# Nanobody edits at the interface with a RIO kinase

The target was serine protein kinase RIO from Thermoprotei, possibly a single domain of it.

Target sequence: MVKLVEKIRMELNKHEIELLDIYRYNSSKGSGRTYDTFRVAYGGNVFLVKFDKVKEAMSLDEIVKRIVEEVGAK

Starting nanobody, numbered sequentially like the target: QVQLQESGGGLVQAGGSLRLSCAASGTISSDDVMGWYRQAPGKERELVAGITRDGYTFYADSVKGRFTISRDNAKNTVYLQMNSLKPEDTAVYYCAVQKFPDTRSGRGYHYWGQGTQVTVSS

Predicted starting complex, target first:
Amino acid sequence: MVKLVEKIRMELNKHEIELLDIYRYNSSKGSGRTYDTFRVAYGGNVFLVKFDKVKEAMSLDEIVKRIVEEVGAK
Amino acid sequence: QVQLQESGGGLVQAGGSLRLSCAASGTISSDDVMGWYRQAPGKERELVAGITRDGYTFYADSVKGRFTISRDNAKNTVYLQMNSLKPEDTAVYYCAVQKFPDTRSGRGYHYWGQGTQVTVSS
Repeated sequence: MVKLVEKIRMELNKHEIELLDIYRYNSSKGSGRTYDTFRVAYGGNVFLVKFDKVKEAMSLDEIVKRIVEEVGAK
Repeated sequence: QVQLQESGGGLVQAGGSLRLSCAASGTISSDDVMGWYRQAPGKERELVAGITRDGYTFYADSVKGRFTISRDNAKNTVYLQMNSLKPEDTAVYYCAVQKFPDTRSGRGYHYWGQGTQVTVSS
């Protein structure tokens, strides 16, 4: 079974985007909601893509589409 | 504000090695990436290697297996060990700190060193 991170990596590679790392943070406000930030490389640049929830609470397509849009990939 | 001081460049024969150093003054935050870029004549500046504050490393495909980035957090210093150098590695190498100014997504912005020349003769 392919893990979610590897599915994301494989889909991003189709867009020439390299997944570098994923960081999980807690909000300092309220009940301490958790969210993920992706670090990716595209076109010789490093980007952060910050979500307002964890990757397990999103679909693969939702994650990939947002990252593709953020870095300006095709 | 961040100021960067590179050292260690020079002339070396193909197959040789060099070690670059870059000392950073100023505050380095947990999201910041320290790294090395290079620019050959007539080409755009390109990422070579980066390292996060917690030690996660990444490399351009062209240097994987030959270059190693590391950092000394106590000194706010980043190093690039360059092995098996090729003439196509000839470039000005820039130390950089990539900062991300808020909670927004994006590329952020860079502070740059002045660069150090690496020349690899055949």

All structures and binding outcomes reported here came from computation, and none was measured experimentally.

## CDR2 and CDR1

With T52E and Y56F in place, the binder was predicted to bind worse than the starting design, which served as the template. Binder T52 had rested against target R39, while Y56 lay on target L20 and D21 and hydrogen-bonded to the L20 backbone. Phenylalanine lacks a hydroxyl for such a bond, but the mutant had no reliable pose, and neither edit could be singled out.

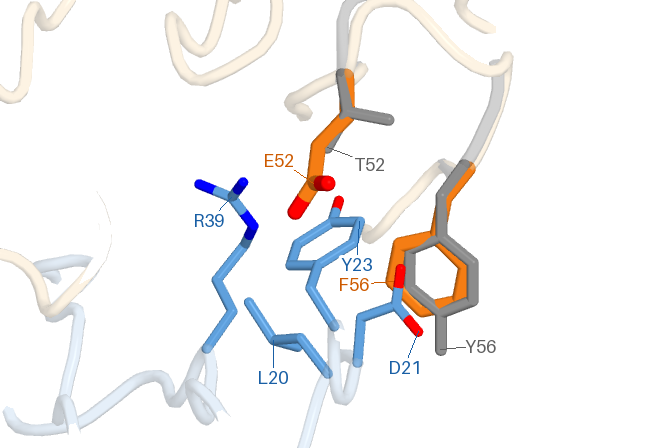
T52E and Y56F overlaid on the template pose near target L20, D21, Y23 and R39, with old side chains gray, new ones orange and target residues blue. These views use one predicted model apiece and draw its polar contacts as dashes; the text goes by what most predictions agree on, which may be fewer bonds.

For D31I in CDR1, predicted affinity fell. Binder D31 had formed a salt bridge with target K50, a hydrogen bond to Y25, a backbone hydrogen bond to R39 and a contact with L48. The isoleucine mutant could not be placed confidently, suggesting that this template relied on the carboxylate.

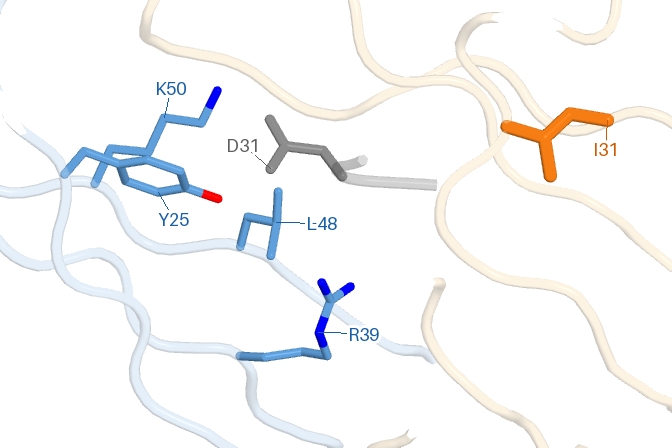
D31I overlaid on the template pose, with target Y25, R39, L48 and K50.

## CDR3 and the neighboring loops

According to the model, Y56R, F100I, D102H and G106F together decreased binding. In the template's CDR3, F100 leaned on target L48, and the backbones of D102 and G106 bonded to target K50 and L48, respectively. A bulky side chain at 106 may have disturbed that pairing, although no dependable pose emerged to show it.

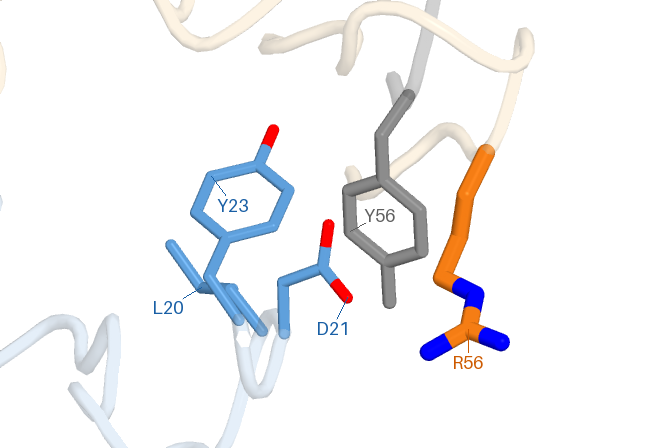
Y56R beside target L20, D21 and Y23.

The Y56G, S105R mutant and the template were predicted to bind about equally, though in different poses. Binder S105 had touched target V49 and E70 and hydrogen-bonded to R66 and the K50 backbone, whereas R105 formed a salt bridge with E70. G56 left target L20 and D21 and only grazed Y25, N26 and S27. The new charge pair may have offset these losses, but the template was kept.

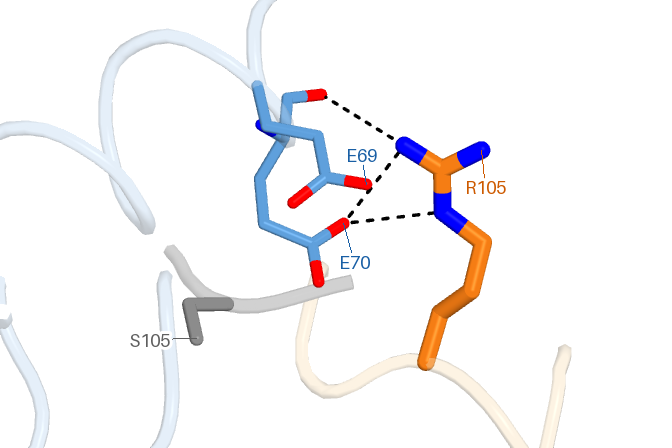
S105R near target E69 and E70, with the old binder overlaid on the new pose.

With D31Q, Y56F, Y59S and R107D, the binder was expected to bind worse, and its placement was uncertain. Glutamine lacked the charge that paired binder D31 with target K50, and aspartate was much shorter than R107, which had lain along target N45 and F47. Binder Y59 had only brushed target E18.

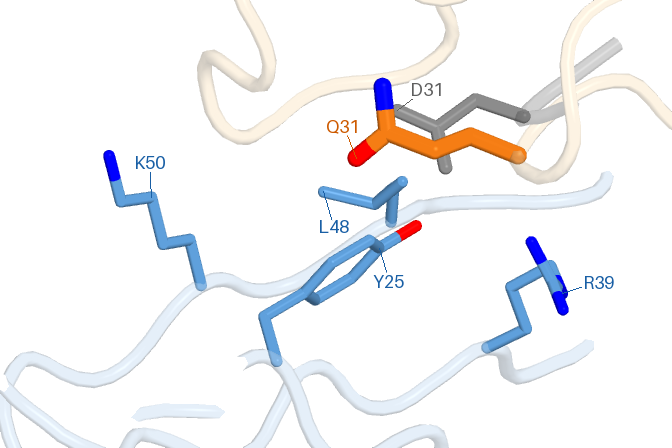
D31Q with target Y25, R39, L48 and K50.

For T52S, D54Q, F100Y and R107Y, computed affinity dropped. The changes at 52 and 100 were chemically mild, but altered side chains that met target R39 and L48, and Y107 replaced a flexible chain with a rigid ring. Binder D54 had no lasting contact to lose. Without a credible pose, the cause remained open.

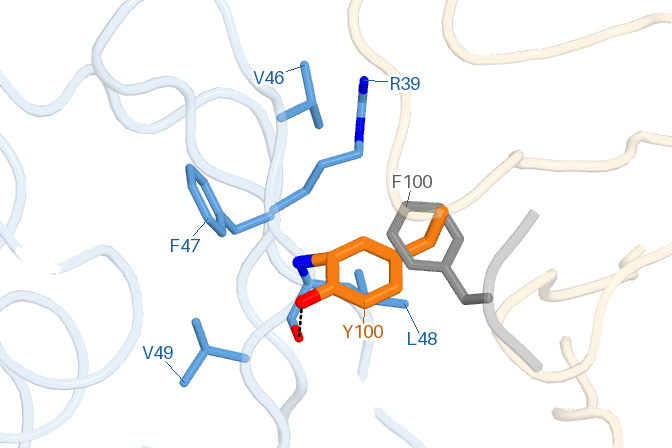
F100Y among target R39, V46, F47, L48 and V49.

The model indicated that D31E with G106Y reduced binding, and it gave no reliable pose. Glutamate kept the charge at binder position 31 but lengthened the reach toward target Y25 and K50. Tyrosine added bulk where the G106 backbone paired with target L48. Either could have been responsible.

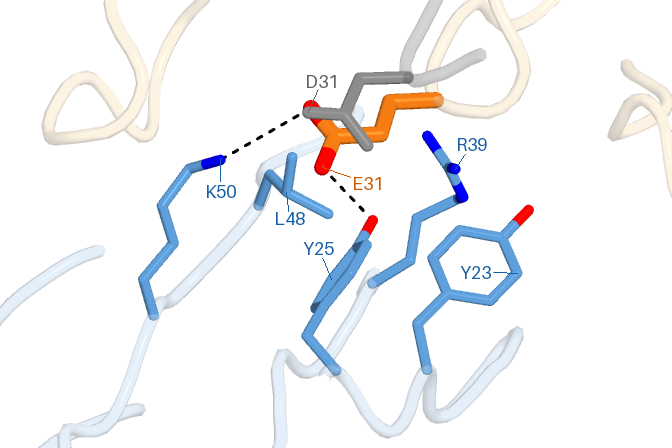
D31E with target Y23, Y25, R39, L48 and K50.

The T52G mutant was predicted to bind more weakly than the template, with no well-defined pose. Glycine removed the side chain that met target R39 and probably made CDR2 more flexible. This single edit suggested that the small, branched threonine contributed to the fit.

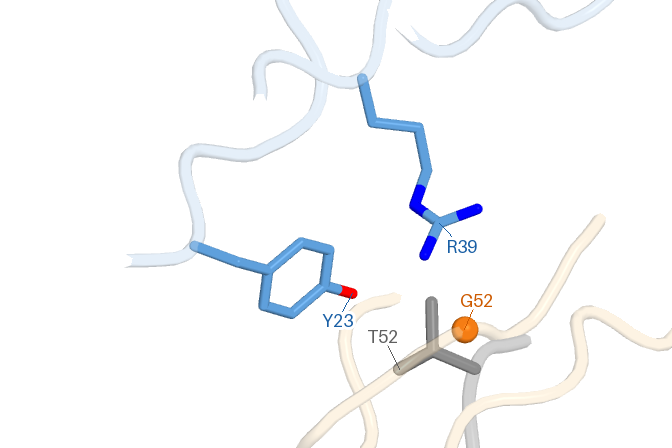
T52G overlaid on the template pose, with target Y23 and R39.

With T52Y, Y56T, S105N and G106M in place, modelled binding was worse and the pose unresolved. These edits enlarged the binder residue facing target R39, removed the ring over L20, and altered the CDR3 segment bonded to target L48, K50 and R66. Their effects could not be separated.

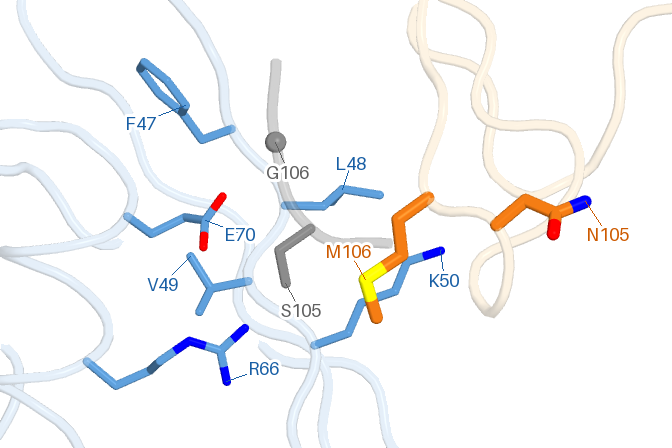
S105N and G106M overlaid on the template pose, with target F47, L48, V49, K50, R66 and E70.

## The CDR2 rim, CDR1 and the CDR3 loop

For D54R, T57K, D102P and H110Y, predicted affinity improved. None of binder D54, T57 or H110 had held a steady contact. R54 now formed a salt bridge with target D21 and lay against Y23, and Y110 hydrogen-bonded to target N45. P102 kept the backbone bond to target K50, while K57 stayed unengaged. Placing a positive charge beside an acidic target residue plausibly helped, although no edit was tested alone. All four were carried into the new template.

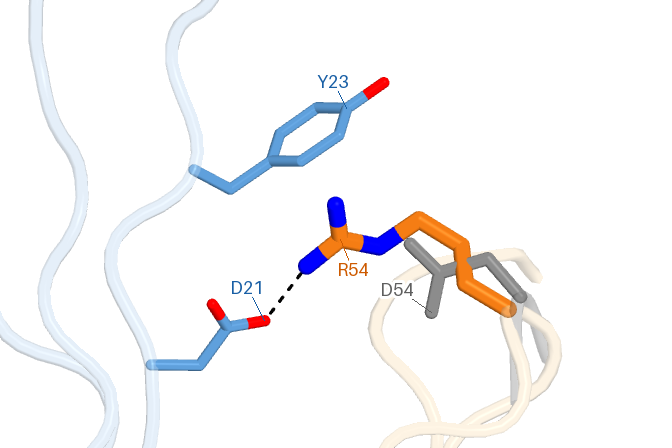
D54R beside target D21 and Y23.

According to the model, D31I with V33I sharply decreased binding. The mutant gave up the carboxylate that engaged target Y25 and K50, and enlarged binder V33, which had only skimmed target R39. No trustworthy pose was found, so the contribution of V33I was unclear.

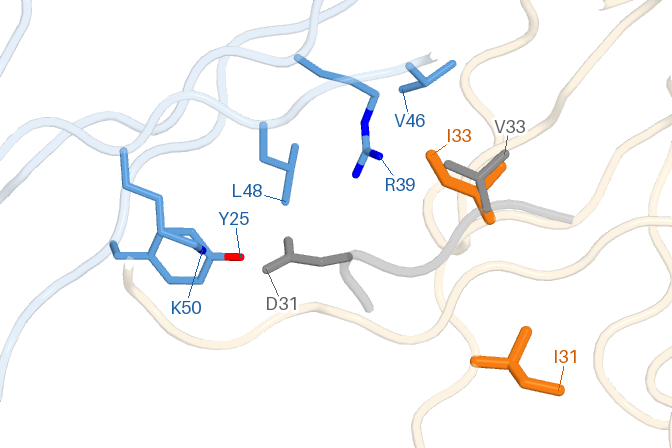
D31I and V33I overlaid on the template pose, with target Y25, R39, V46, L48 and K50.

The P102A, T103L, G106A, R107S mutant was predicted to bind more weakly and could not be positioned reliably. Serine offered little of the surface that binder R107 laid on target N45 and F47. The alanines may also have reshaped the backbone that bonded to target K50 and L48. Binder T103 had made only marginal contact with K50.

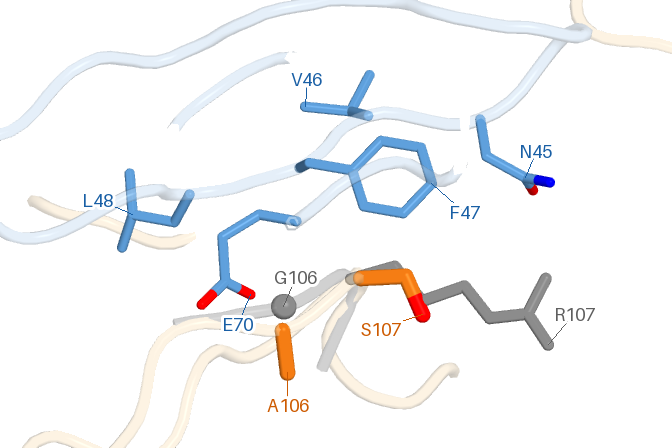
G106A and R107S with target N45, V46, F47, L48 and E70.

With D31E, Y59R, R104P and R107L, the binder was expected to bind worse, again without a settled pose. Binder Y59 and R104 had little or no target contact, though proline could have constrained CDR3. The other edits changed the residues facing target K50 and F47, and the loss could not be assigned.

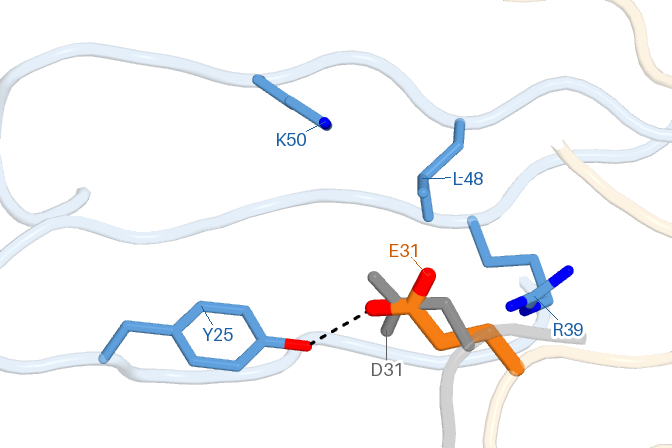
D31E near target Y25, R39, L48 and K50.

## The hydrophobic patch and its surroundings

For F58W and R104Q, predicted affinity was essentially retained. Binder W58 covered target L20 and V46 as F58 had, and Q104, like R104, scarcely reached target K50. This nonpolar patch apparently accepted a larger ring without rewarding it, and the template was unchanged.

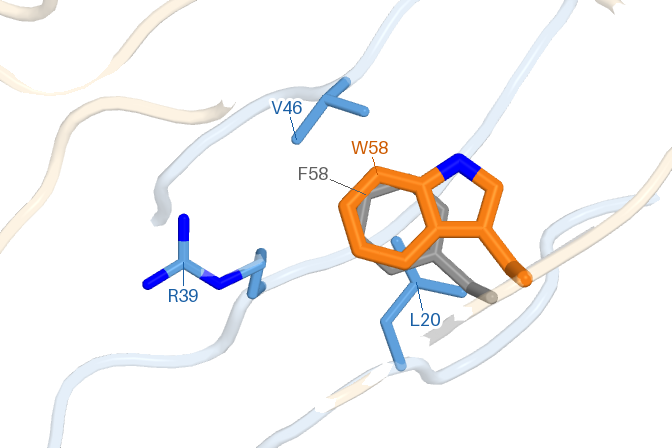
F58W with target L20, R39 and V46.

According to the model, D31I with Q98I greatly increased binding. Neither isoleucine held a steady contact in this model, so the D31 interactions were lost, as were those of binder Q98, which had touched target V46 and bonded to its backbone. Elsewhere, binder T52 left target R39, and the bonds from Y56 to the target L20 backbone and from P102 to target K50 disappeared. In exchange, binder D32 formed a salt bridge with target R39, and framework Y37 hydrogen-bonded to the backbone of target G44.

The gain therefore seemed to come from a reseating of the interface. D31I had fared poorly in earlier mutants, pointing to Q98I or to the combination, but Q98I was never tested alone. Both edits entered the template.

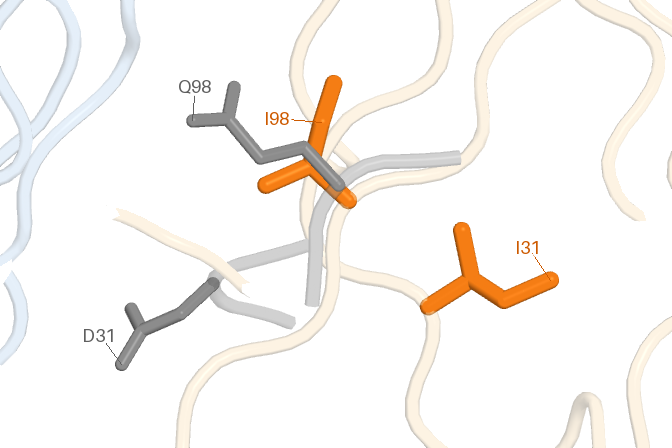
D31I and Q98I with the old binder overlaid on the new pose, and no target residue close enough to be drawn.

The F58L mutant was predicted to bind far more weakly than this template. Binder F58 had spanned target L20, A41 and V46, whereas L58 reached E18 and L20 and lost the rest. Given the earlier tolerance of tryptophan, the patch appeared to need a broad aromatic ring rather than hydrophobicity alone.

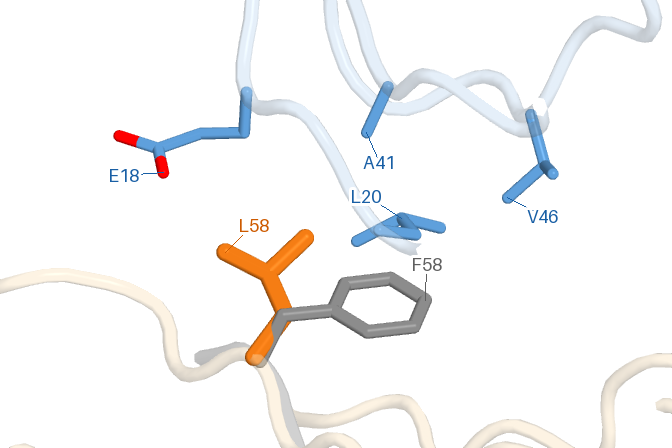
F58L with target E18, L20, A41 and V46.

With P101D in place, the binder was predicted to bind better. Like the proline, binder D101 only grazed target L48, so its own contacts did not explain the result. Binder R54 gained a hydrogen bond to target Y23, and P102 came to rest on target Y25. Removing one of two consecutive prolines may have let CDR3 settle more closely. The edit was carried forward.

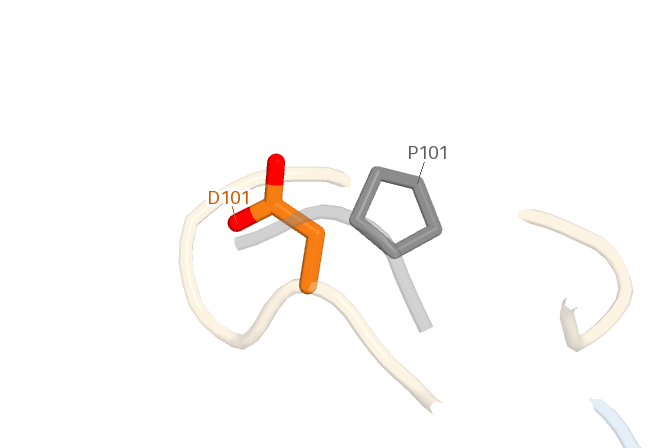
P101D, with no target residue close enough to be drawn.

For T52Y, computed affinity fell steeply, and no convincing pose remained. Binder T52 now sat against target L20, where a tyrosine ring probably lacked room. Together with T52G, this suggested a position that favored a small side chain but still needed one.

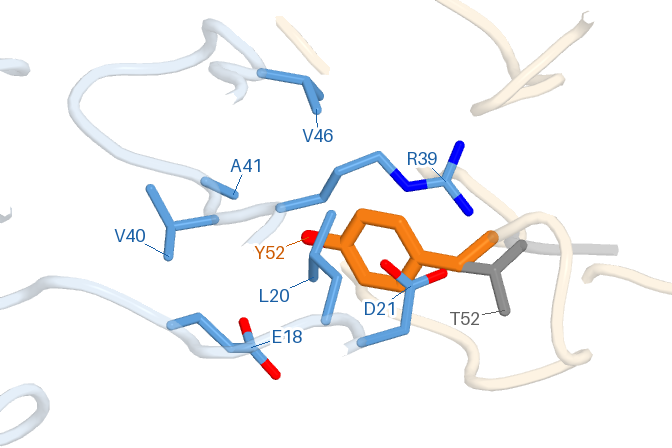
T52Y overlaid on the template pose, with target E18, L20, D21, R39, V40, A41 and V46.

## The assembled interface

The best design carried D31I, D54R, T57K, Q98I, P101D, D102P and H110Y. It was predicted to bind far better than the starting nanobody, with a confidently modelled interface.

Final sequence: QVQLQESGGGLVQAGGSLRLSCAASGTISSIDVMGWYRQAPGKERELVAGITRRGYKFYADSVKGRFTISRDNAKNTVYLQMNSLKPEDTAVYYCAVIKFDPTRSGRGYYYWGQGTQVTVSS

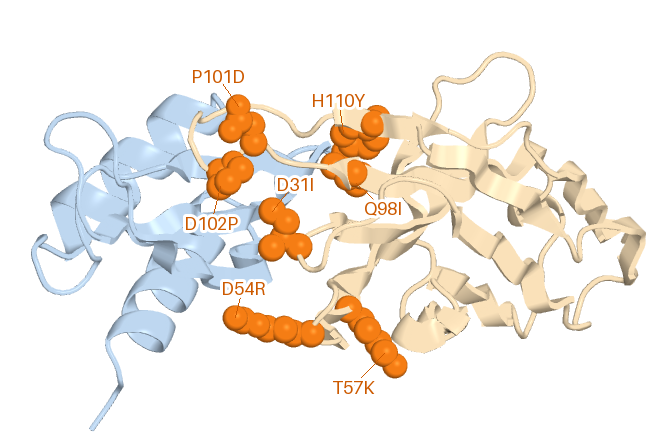
The whole final complex, with the target pale blue, the binder pale orange and side chains that differ from the start as orange spheres.

## What the target favors

The predictions favored nonpolar cover for the target's exposed strands. In the final model, binder F58 covered target L20, A41 and V46, F100 lay across target R39, V46, F47 and L48, and T52 fitted against L20. Binder I98 and I31 had by then settled on target V46 and Y23, respectively. The best-supported preferences were an aromatic ring at 58 and a compact threonine at 52.

The favored design also paired CDR3 with a target strand, through backbone bonds from binder G106 to L48 and from G108 to V46. Binder S105 hydrogen-bonded to target R66 and the K50 backbone, R107 lay along target N45 and F47, and Y110 bonded to the target V46 backbone. At the other edge, long polar or aromatic side chains were favored, with binder R54 engaging target I22 and Y23, and Y56 engaging E18 and L20. Aspartate was preferred to proline at binder position 101, probably for loop shape.

The predictions argued against leucine at 58, glycine or tyrosine at 52, and D31I without Q98I. Every mutant that replaced binder G106 or R107 was also predicted to bind worse, although each carried other edits, making these positions prudent to keep rather than proven essential.